# Fitting a minibinder to a Thermosipho TetR-family regulator

How do you cover an oily patch of protein without upsetting the charges around it? That is the problem posed by our target, a putative TetR-family transcriptional regulator from Thermosipho. Its helices present phenylalanines, isoleucines and a valine, bordered by lysines and glutamates. All the structures and binding effects we discuss are computed predictions, and none has been measured.

Here is the target: MTKKEKIIKYALKEFAEKGFLAASTNTISKASKVSKGAIFYHFKNKENLYIECFKKIQGEYEKEFLKFYSKNTHLDFFEFLIKWSYKKIEIAKEKPEYLQFFKTVESIPESLKEKIFKLNQEIYSKYIPYFSEKFEKLELKENMDRNFSFKITFEILEYFSKKYYYEFESNLEKIMEEIEKVINIIKFGILK

And here is the starting binder: MSRRDEYLNLQLAVAAVLRVAREDPNVTIEDLLYALEELFRRGPFRSEEEAYRIARRAIREYRR

Predicted structure:
Amino acid sequence: MTKKEKIIKYALKEFAEKGFLAASTNTISKASKVSKGAIFYHFKNKENLYIECFKKIQGEYEKEFLKFYSKNTHLDFFEFLIKWSYKKIEIAKEKPEYLQFFKTVESIPESLKEKIFKLNQEIYSKYIPYFSEKFEKLELKENMDRNFSFKITFEILEYFSKKYYYEFESNLEKIMEEIEKVINIIKFGILK
Amino acid sequence: MSRRDEYLNLQLAVAAVLRVAREDPNVTIEDLLYALEELFRRGPFRSEEEAYRIARRAIREYRR
Repeated sequence: MTKKEKIIKYALKEFAEKGFLAASTNTISKASKVSKGAIFYHFKNKENLYIECFKKIQGEYEKEFLKFYSKNTHLDFFEFLIKWSYKKIEIAKEKPEYLQFFKTVESIPESLKEKIFKLNQEIYSKYIPYFSEKFEKLELKENMDRNFSFKITFEILEYFSKKYYYEFESNLEKIMEEIEKVINIIKFGILK
Repeated sequence: MSRRDEYLNLQLAVAAVLRVAREDPNVTIEDLLYALEELFRRGPFRSEEEAYRIARRAIREYRR
């Protein structure tokens, strides 16, 4: 494990536990056994370190998604969406600090929120082709615009995902139970 | 509100906004998300038709 990788590992834990503002480079230095000077050499500031933690987590989800996709090419759009949602819950159970880290995004400075938002847009653009490929095979209800239906599906899902993570906190099994119901309700709303 | 009532309310709210999407070619995603928020604030509903009327009214007011 490189010094850079070691710093990110312990920084992720510190940010997840304390949030961006309260997170301590002193604590990260001690836990990683890397000097504060080396930390600032590699990352320049706490904001960049946070961004690198965010990218690390998203990179791991992307790798898991590509493996998941290759094993599940036969599923239709909604089957695929449900099964991927279950896989994300599995990852959250195995690495609870990742979910905790994502919760800290609400409390970061506005300039950092703008950078994270832009990164999220870039990340989502990588997933779109895989989901769009399957969505194009669906037979939609009369008068349903296809592009709008694709986009609103994910917006509705994102809305309820945020709501349920807040409402049920860390009860991941309850959260997934409710998310699956939302996905099925969307399915009945748009499919012929 | 019971767990069953919560599920019915969710089902009616989502069905209502998707029905608006089918019927109104000018509706935006922001319109629908606003309507969802209003529906959750106003619930519970007795029917999809009730939720639909509330969703349409909420969108009309939001656009102003």

The binder has 64 residues, so any residue numbered above that belongs to the target. Binder helix 1 lays Leu10, Val14 and Leu18 on the hydrophobic surface, and helix 2 adds Ile29, Leu32, Leu36 and Phe40. Each mutant is made from, and compared with, the best design so far, which we call the template.

## V14F, L18A and L33Y

We begin on helix 1, where Val14 touches the target's Phe160 and Ile185, and Leu18 touches Ile156, Gly189 and Ile190. On helix 2, Leu33 rests against Glu155.

The predicted grip of this mutant loosens, and we keep the template. No reliable pose emerges. Crowding at 14 or a hollow at 18 is plausible, but we cannot separate the substitutions.

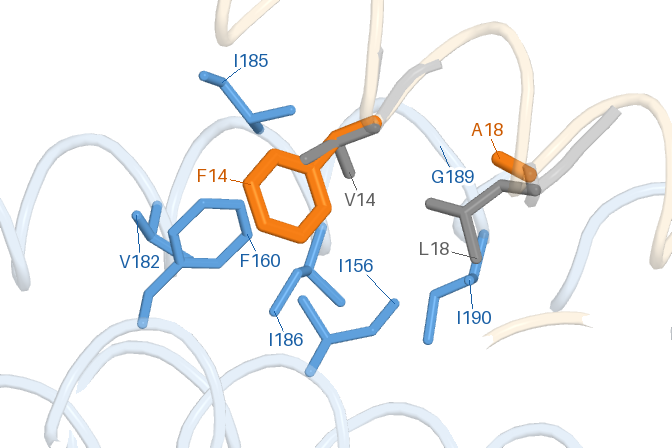
V14F and L18A are laid onto the earlier pose near target Ile156, Phe160 and Ile185, with old side chains gray, new ones orange and target residues blue. These views use one predicted model apiece and draw its polar contacts as dashes; a bond that most other predictions lack is treated as absent in the text.

## A21K

Ala21, late in helix 1, touches the target's Phe148. A21K is predicted to enhance affinity, and it becomes the template.

Lys21 forms a salt bridge with Asp145 in a target loop, which probably explains the gain. Contacts shift elsewhere too: Arg3 pairs with Glu178, while Val14 leaves Ile185.

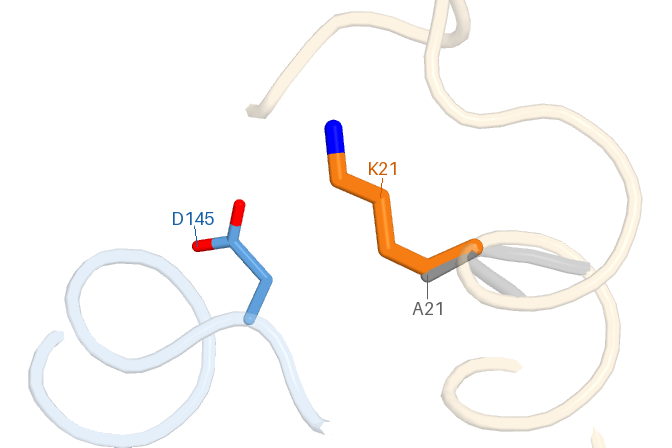
A21K appears beside target Asp145, with the old binder laid onto the new pose.

## Y7Q, I29K and E37Y

Tyr7 on helix 1 hydrogen-bonds to the target's Glu178 and Lys181. On helix 2, Ile29 lies against Phe148 and Lys151, while Glu37 has no lasting partner.

Set against the template, this mutant's computed binding is far inferior, and it finds no convincing pose. Perhaps Lys29 is repelled by Lys151, though the other substitutions could matter as much.

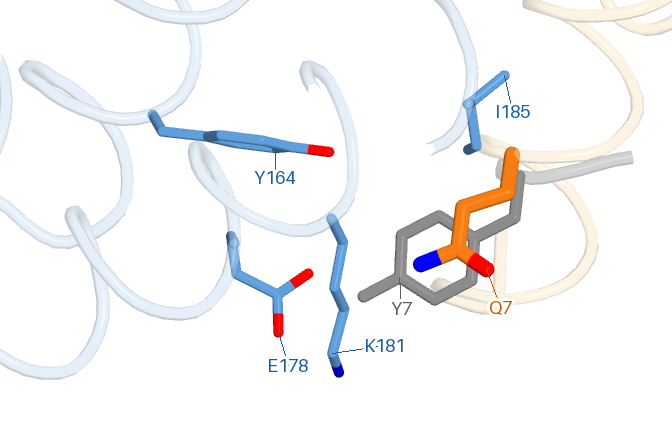
Y7Q is shown with target Glu178, Lys181 and Ile185.

## R3H, L10M and I29L

Arg3, at the start of helix 1, forms salt bridges with the target's Glu167 and Glu178. Leu10 nestles among Ile156, Phe160, Val182 and Ile185, and Ile29 meets Phe148 and Lys151.

Given these substitutions, we expect greatly diminished binding. With no dependable pose, weakened salt bridges and altered packing remain guesses.

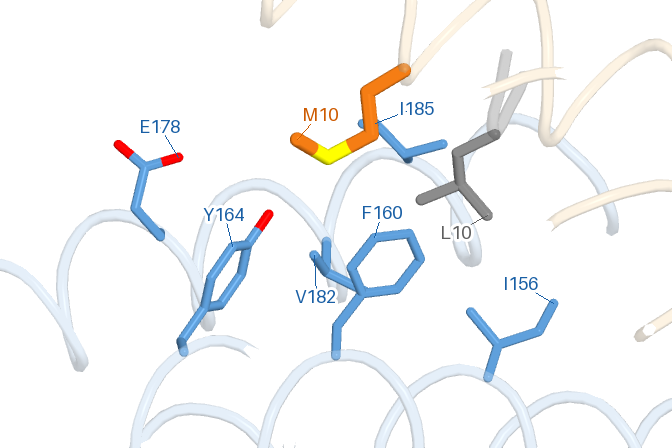
L10M sits among target Ile156, Phe160, Val182 and Ile185.

## Y7H, V14I and V17M

These all lie along helix 1. Tyr7 hydrogen-bonds to the target's Glu178 and Lys181, Val14 touches Gly189, and Val17 touches Phe148. The modelled grip tightens, and we carry all three forward.

His7 gives up the hydrogen bonds but stays against Lys181 and Ile185. Ile14 adds Ile156, Ile185 and Ile186, and Met17 adds Ile152. Fuller hydrophobic coverage seems a likely reason, with the credit going to the set.

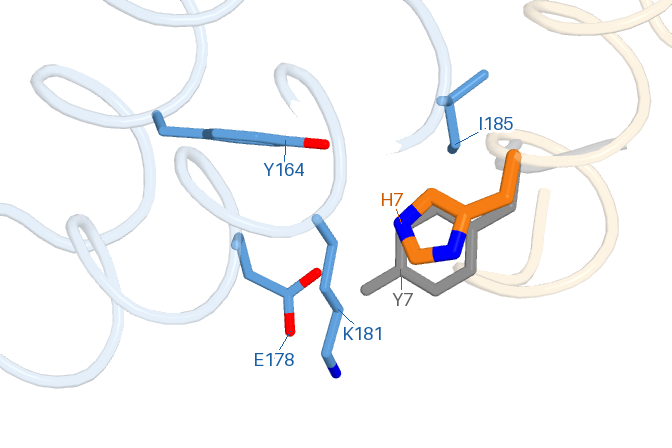
Y7H is drawn near target Glu178, Lys181 and Ile185.

## R3S, E6D and K21G

Now consider the charges on helix 1. Arg3 pairs with the target's Glu167, Glu6 pairs with Lys163 and hydrogen-bonds to Tyr164, and Lys21 lies against Asp145 and Phe148.

The prediction classes this mutant as strongly affinity-lowering, and its placement is uncertain. Every new side chain is shorter, so they may fail to reach their partners.

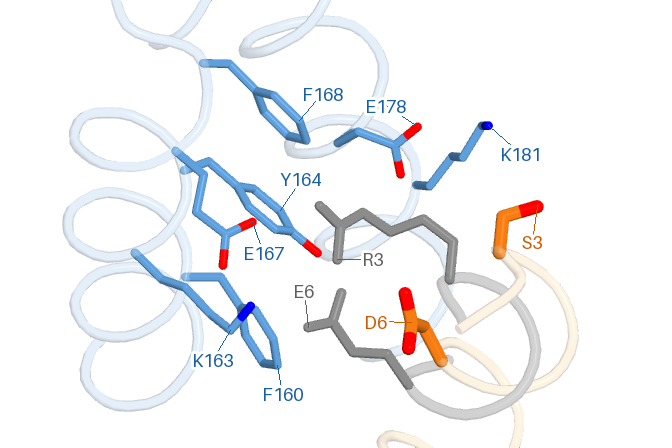
R3S and E6D are laid onto the earlier pose near target Lys163, Tyr164 and Glu167.

## L18F

Leu18 now sits against the target's Met144 and Phe148. Compared with the template, the mutant's predicted binding is about the same, so leucine stays.

The ring additionally reaches Ser149, Ile152 and Ile190. Those contacts do not explain the result: touching more of the target need not bring a benefit.

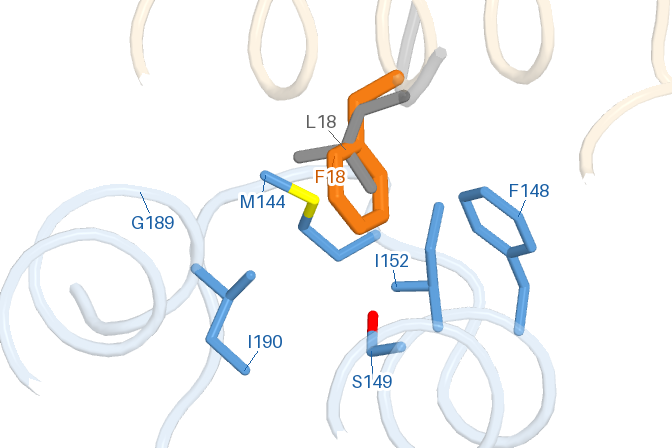
L18F is shown with target Met144, Phe148, Ile152 and Ile190.

## I29V

Ile29 contacts the target's Phe148 and Lys151. Given I29V, we expect essentially unaltered binding, and the template stands.

Val29 keeps Lys151 but loses Phe148, and Phe40 slips off Ile156. A smaller branched hydrophobic residue apparently suffices in this setting.

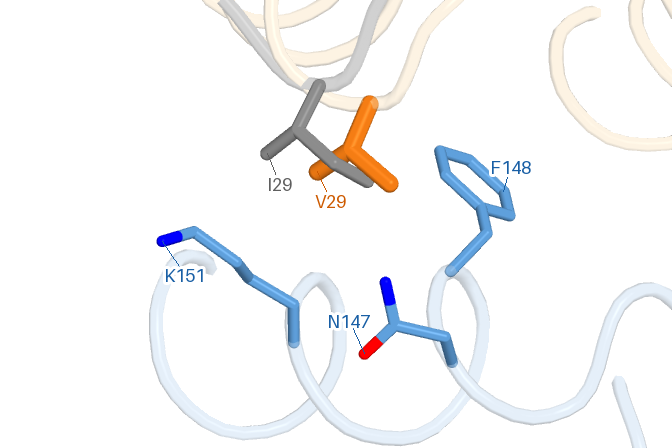
I29V lies near target Phe148 and Lys151.

## F40N

Phe40, further along helix 2, rests on the target's Ile156, Tyr159 and Phe160. The computed grip of F40N loosens, so we retain phenylalanine.

Asn40 hydrogen-bonds to Tyr159 but gives up the ring's packing, and several contacts rearrange elsewhere. The hydrogen bond probably cannot repay the loss of buried hydrophobic surface.

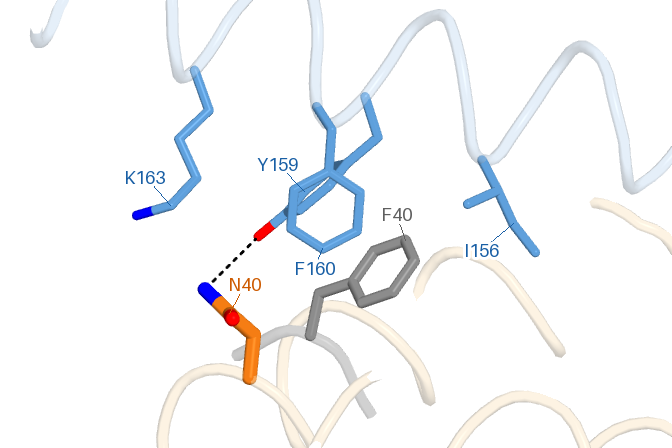
F40N faces target Ile156, Tyr159 and Phe160.

## Q11R, L18F and L33F

On helix 1, Gln11 touches the target's Ile185, and Leu18 touches Met144 and Phe148. On helix 2, Leu33 lies along Lys151 and Glu155. This combination is predicted to be affinity-enhancing and becomes our template.

Arg11 only grazes Ile185, Phe33 rests on Glu155, and Phe18 again adds Ser149, Ile152 and Ile190. Since L18F alone made little difference, the gain presumably needs at least one of its companions.

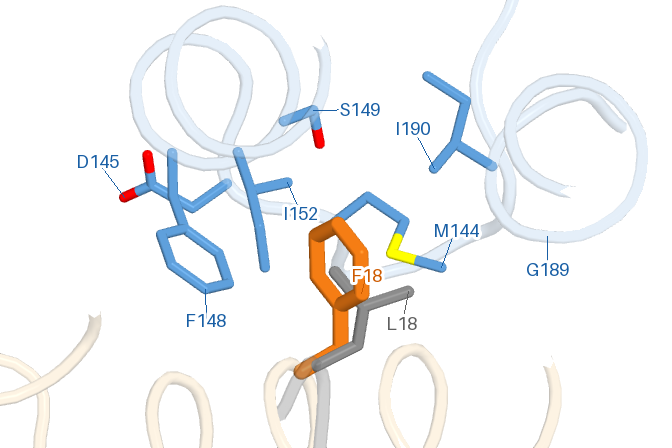
L18F appears among target Met144, Phe148, Ser149, Ile152 and Ile190.

## M17V, V27A and L32F

Met17 touches the target's Phe148 and Ile152, and Leu32 approaches Phe148 from helix 2. Val27, in the connecting loop, has no persistent target contact. Against the template, modelled binding is superior, and we adopt all three.

Val17, back to its starting identity, keeps methionine's partners. Phe32 meets Phe148, Ala27 stays clear, and Ile29 gains Ile152 and Glu155. Helix 2 may settle more snugly, but no single substitution can claim that.

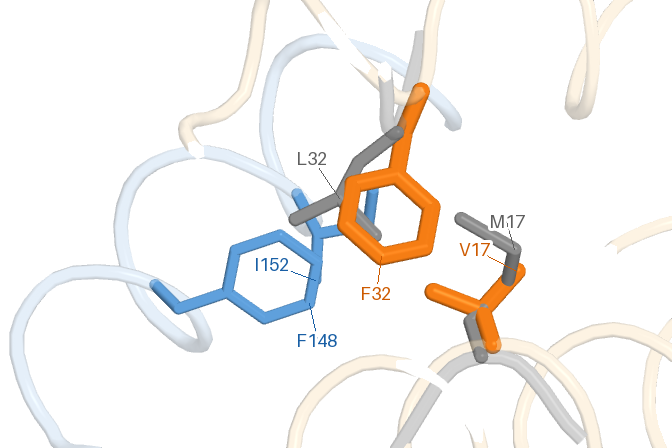
M17V and L32F are shown with target Phe148 and Ile152.

## I29E

Ile29 now contacts the target's Phe148, Lys151, Ile152 and Glu155. Given I29E, the expectation is diminished binding, and isoleucine stays.

Notice that Glu29 does form a salt bridge with Lys151. It loses the other partners, however, and an ion pair may not cover the cost of putting charge beside oily residues and Glu155.

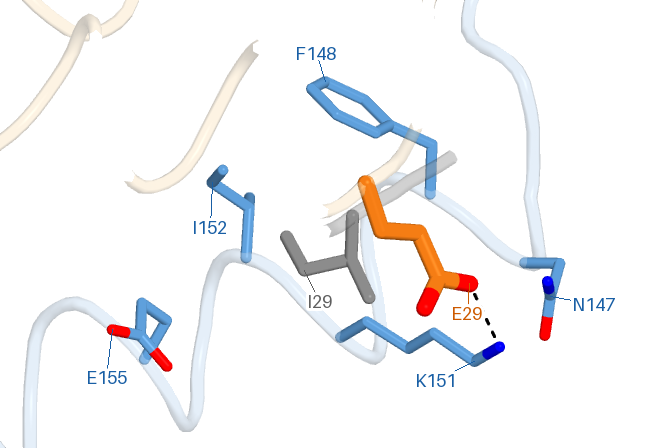
I29E is drawn with target Phe148, Lys151, Ile152 and Glu155.

## F18Y, R22K and F32D

Phe18 sits among the target's Met144, Phe148, Ser149, Ile152 and Ile190. Arg22, a turn further along, touches Asn143, and Phe32 touches Phe148.

The predicted grip loosens sharply, leaving no trustworthy pose. Aspartate beside an aromatic ring is a reasonable suspect, although this mutant does not isolate it.

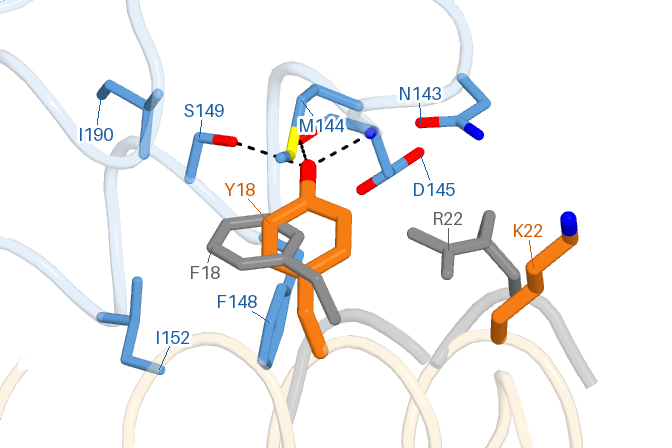
F18Y and R22K appear near target Asn143, Met144 and Phe148.

## R11F, K21Y and F40H

Arg11 just brushes the target's Ile185, Lys21 meets Asp145 and Phe148, and Phe40 covers Ile156, Tyr159 and Phe160.

This mutant is computed to lower affinity greatly, and it cannot be placed with confidence. Losing the charge at 21 and making 40 more polar could both contribute, in keeping with A21K and F40N.

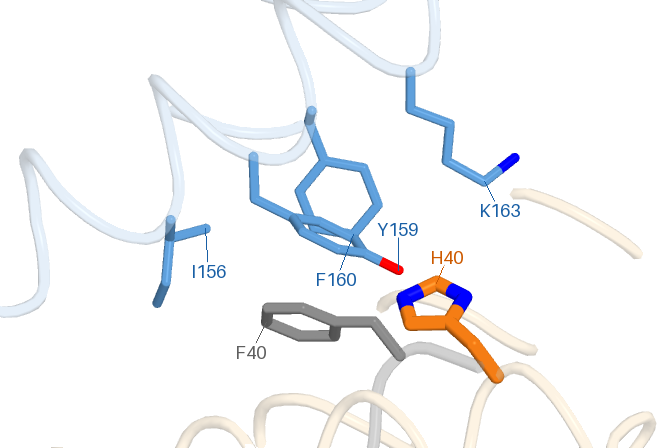
F40H is shown beside target Ile156, Tyr159 and Phe160.

## K21R, F32T and F40Y

Lys21 and Phe32 share the target's Phe148, with Lys21 also reaching Asp145. Phe40 lies on Ile156, Tyr159 and Phe160.

Beside the template, predicted binding is far inferior, with no settled pose to inspect. Threonine removes a ring at 32, but we cannot assume that the two conservative substitutions are harmless.

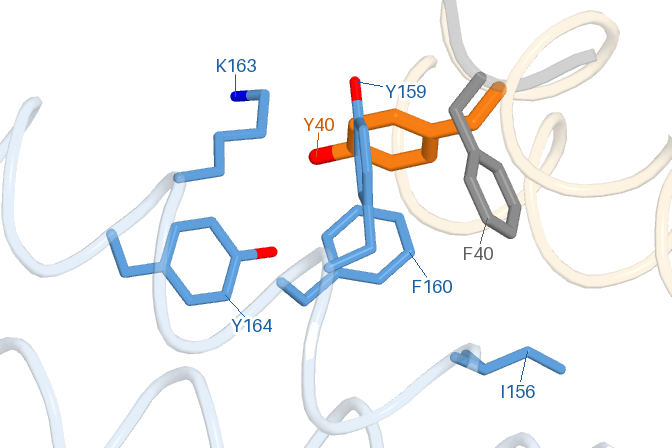
F40Y is laid onto the earlier pose near target Ile156, Tyr159 and Phe160.

## R3V, F18Y and F33Y

Arg3 bridges the target's Glu167 and Glu178, Phe18 lies between Met144, Ile152 and their neighbours, and Phe33 rests on Glu155. With these substitutions, expected binding is greatly diminished.

Tyr18 keeps its packing and adds a hydrogen bond to Ser149. Val3 loses the salt bridges, Tyr33 scarcely reaches Glu155, and Val17 leaves Phe148 and Ile152. These losses probably outweigh the new bond.

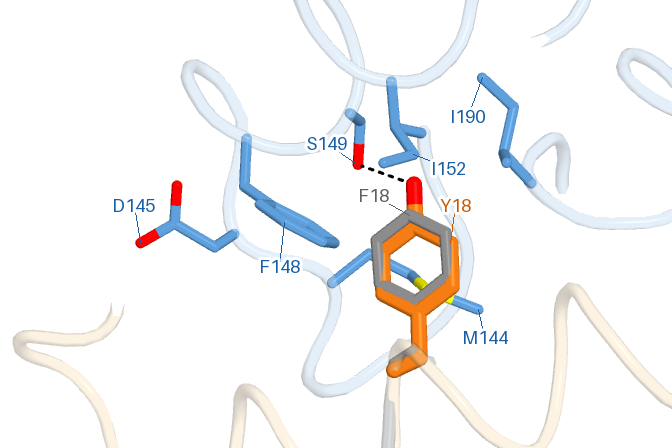
F18Y sits among target Met144, Phe148, Ser149 and Ile152.

## R3H, I14M and R22K

Arg3 pairs with the target's Glu167 and Glu178, Ile14 meets Ile156, Ile185 and Ile186, and Arg22 touches Asn143. The modelled grip loosens a great deal.

His3 hydrogen-bonds to Glu167 and touches Phe168 and Glu178, but makes no salt bridge. Met14 keeps its neighbours and adds Gly189, while Lys22 has no stable partner. Because histidine is mostly neutral, lost charge pairing is one plausible cause.

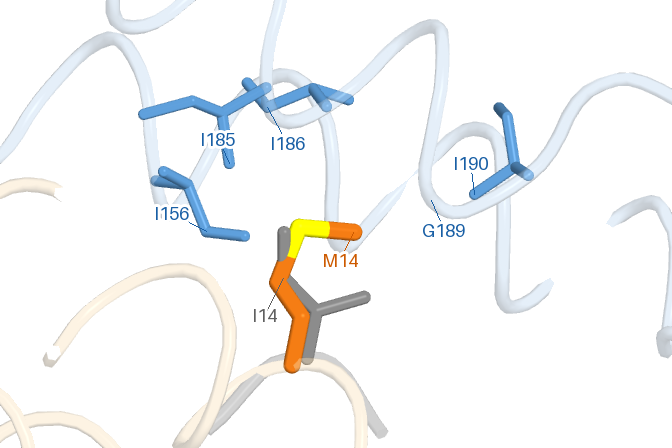
I14M is drawn with target Ile156, Ile185, Ile186 and Gly189.

## I29S

Ile29 lies against the target's Phe148, Lys151, Ile152 and Glu155. I29S is predicted to be affinity-lowering, and we keep the template.

Ser29 makes only glancing contact with Lys151. Taken with valine and glutamate, this suggests that the position benefits from some nonpolar bulk.

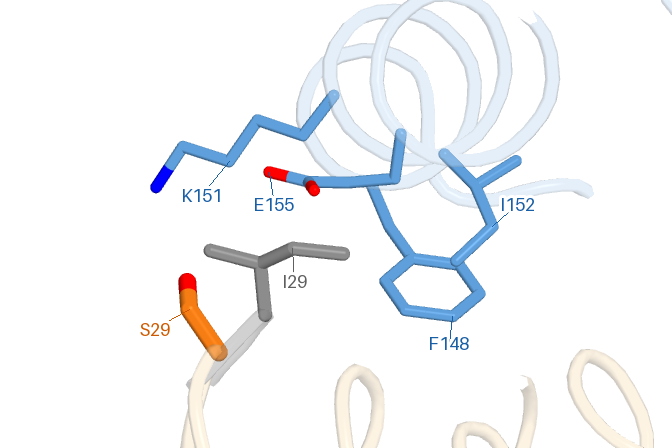
I29S appears near target Phe148, Lys151, Ile152 and Glu155.

## What this target wants

The best design is the template formed by M17V, V27A and L32F, and its predicted binding is far better than that of the start. Altogether it carries Y7H, Q11R, V14I, L18F, A21K, V27A, L32F and L33F.

Here is its sequence: MSRRDEHLNLRLAIAAVFRVKREDPNATIEDFFYALEELFRRGPFRSEEEAYRIARRAIREYRR

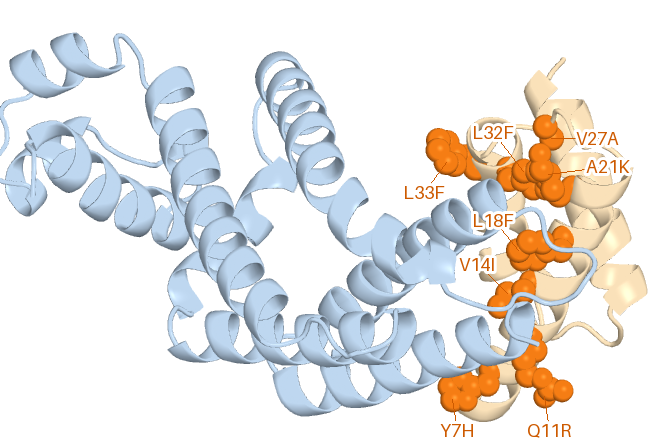
The whole final complex shows the target in pale blue and the binder in pale orange, with side chains that differ from the start as orange spheres.

The predictions favor a continuous hydrophobic centre. Binder Leu10 and Ile14 cover the target's Ile156 and Ile185, while Val17, Phe18, Phe32 and Leu36 gather around Phe148 and Ile152. Single substitutions support a branched hydrophobic residue at 29, and phenylalanine over asparagine at 40.

At the edges, they favor long side chains of complementary charge: binder Lys21 by target Asp145, Arg3 by Glu167 and Glu178, and Glu6 by Lys163. Of these, only Lys21 is tested alone. Every mutant that replaces Arg3 fares far worse, but each carries other substitutions too.

What the predictions discourage is trading hydrophobic packing for an isolated polar contact. Asn40 gains a hydrogen bond and Glu29 a salt bridge, yet both are expected to weaken binding. The favored binder keeps the oily surface covered and pairs its charges around the rim.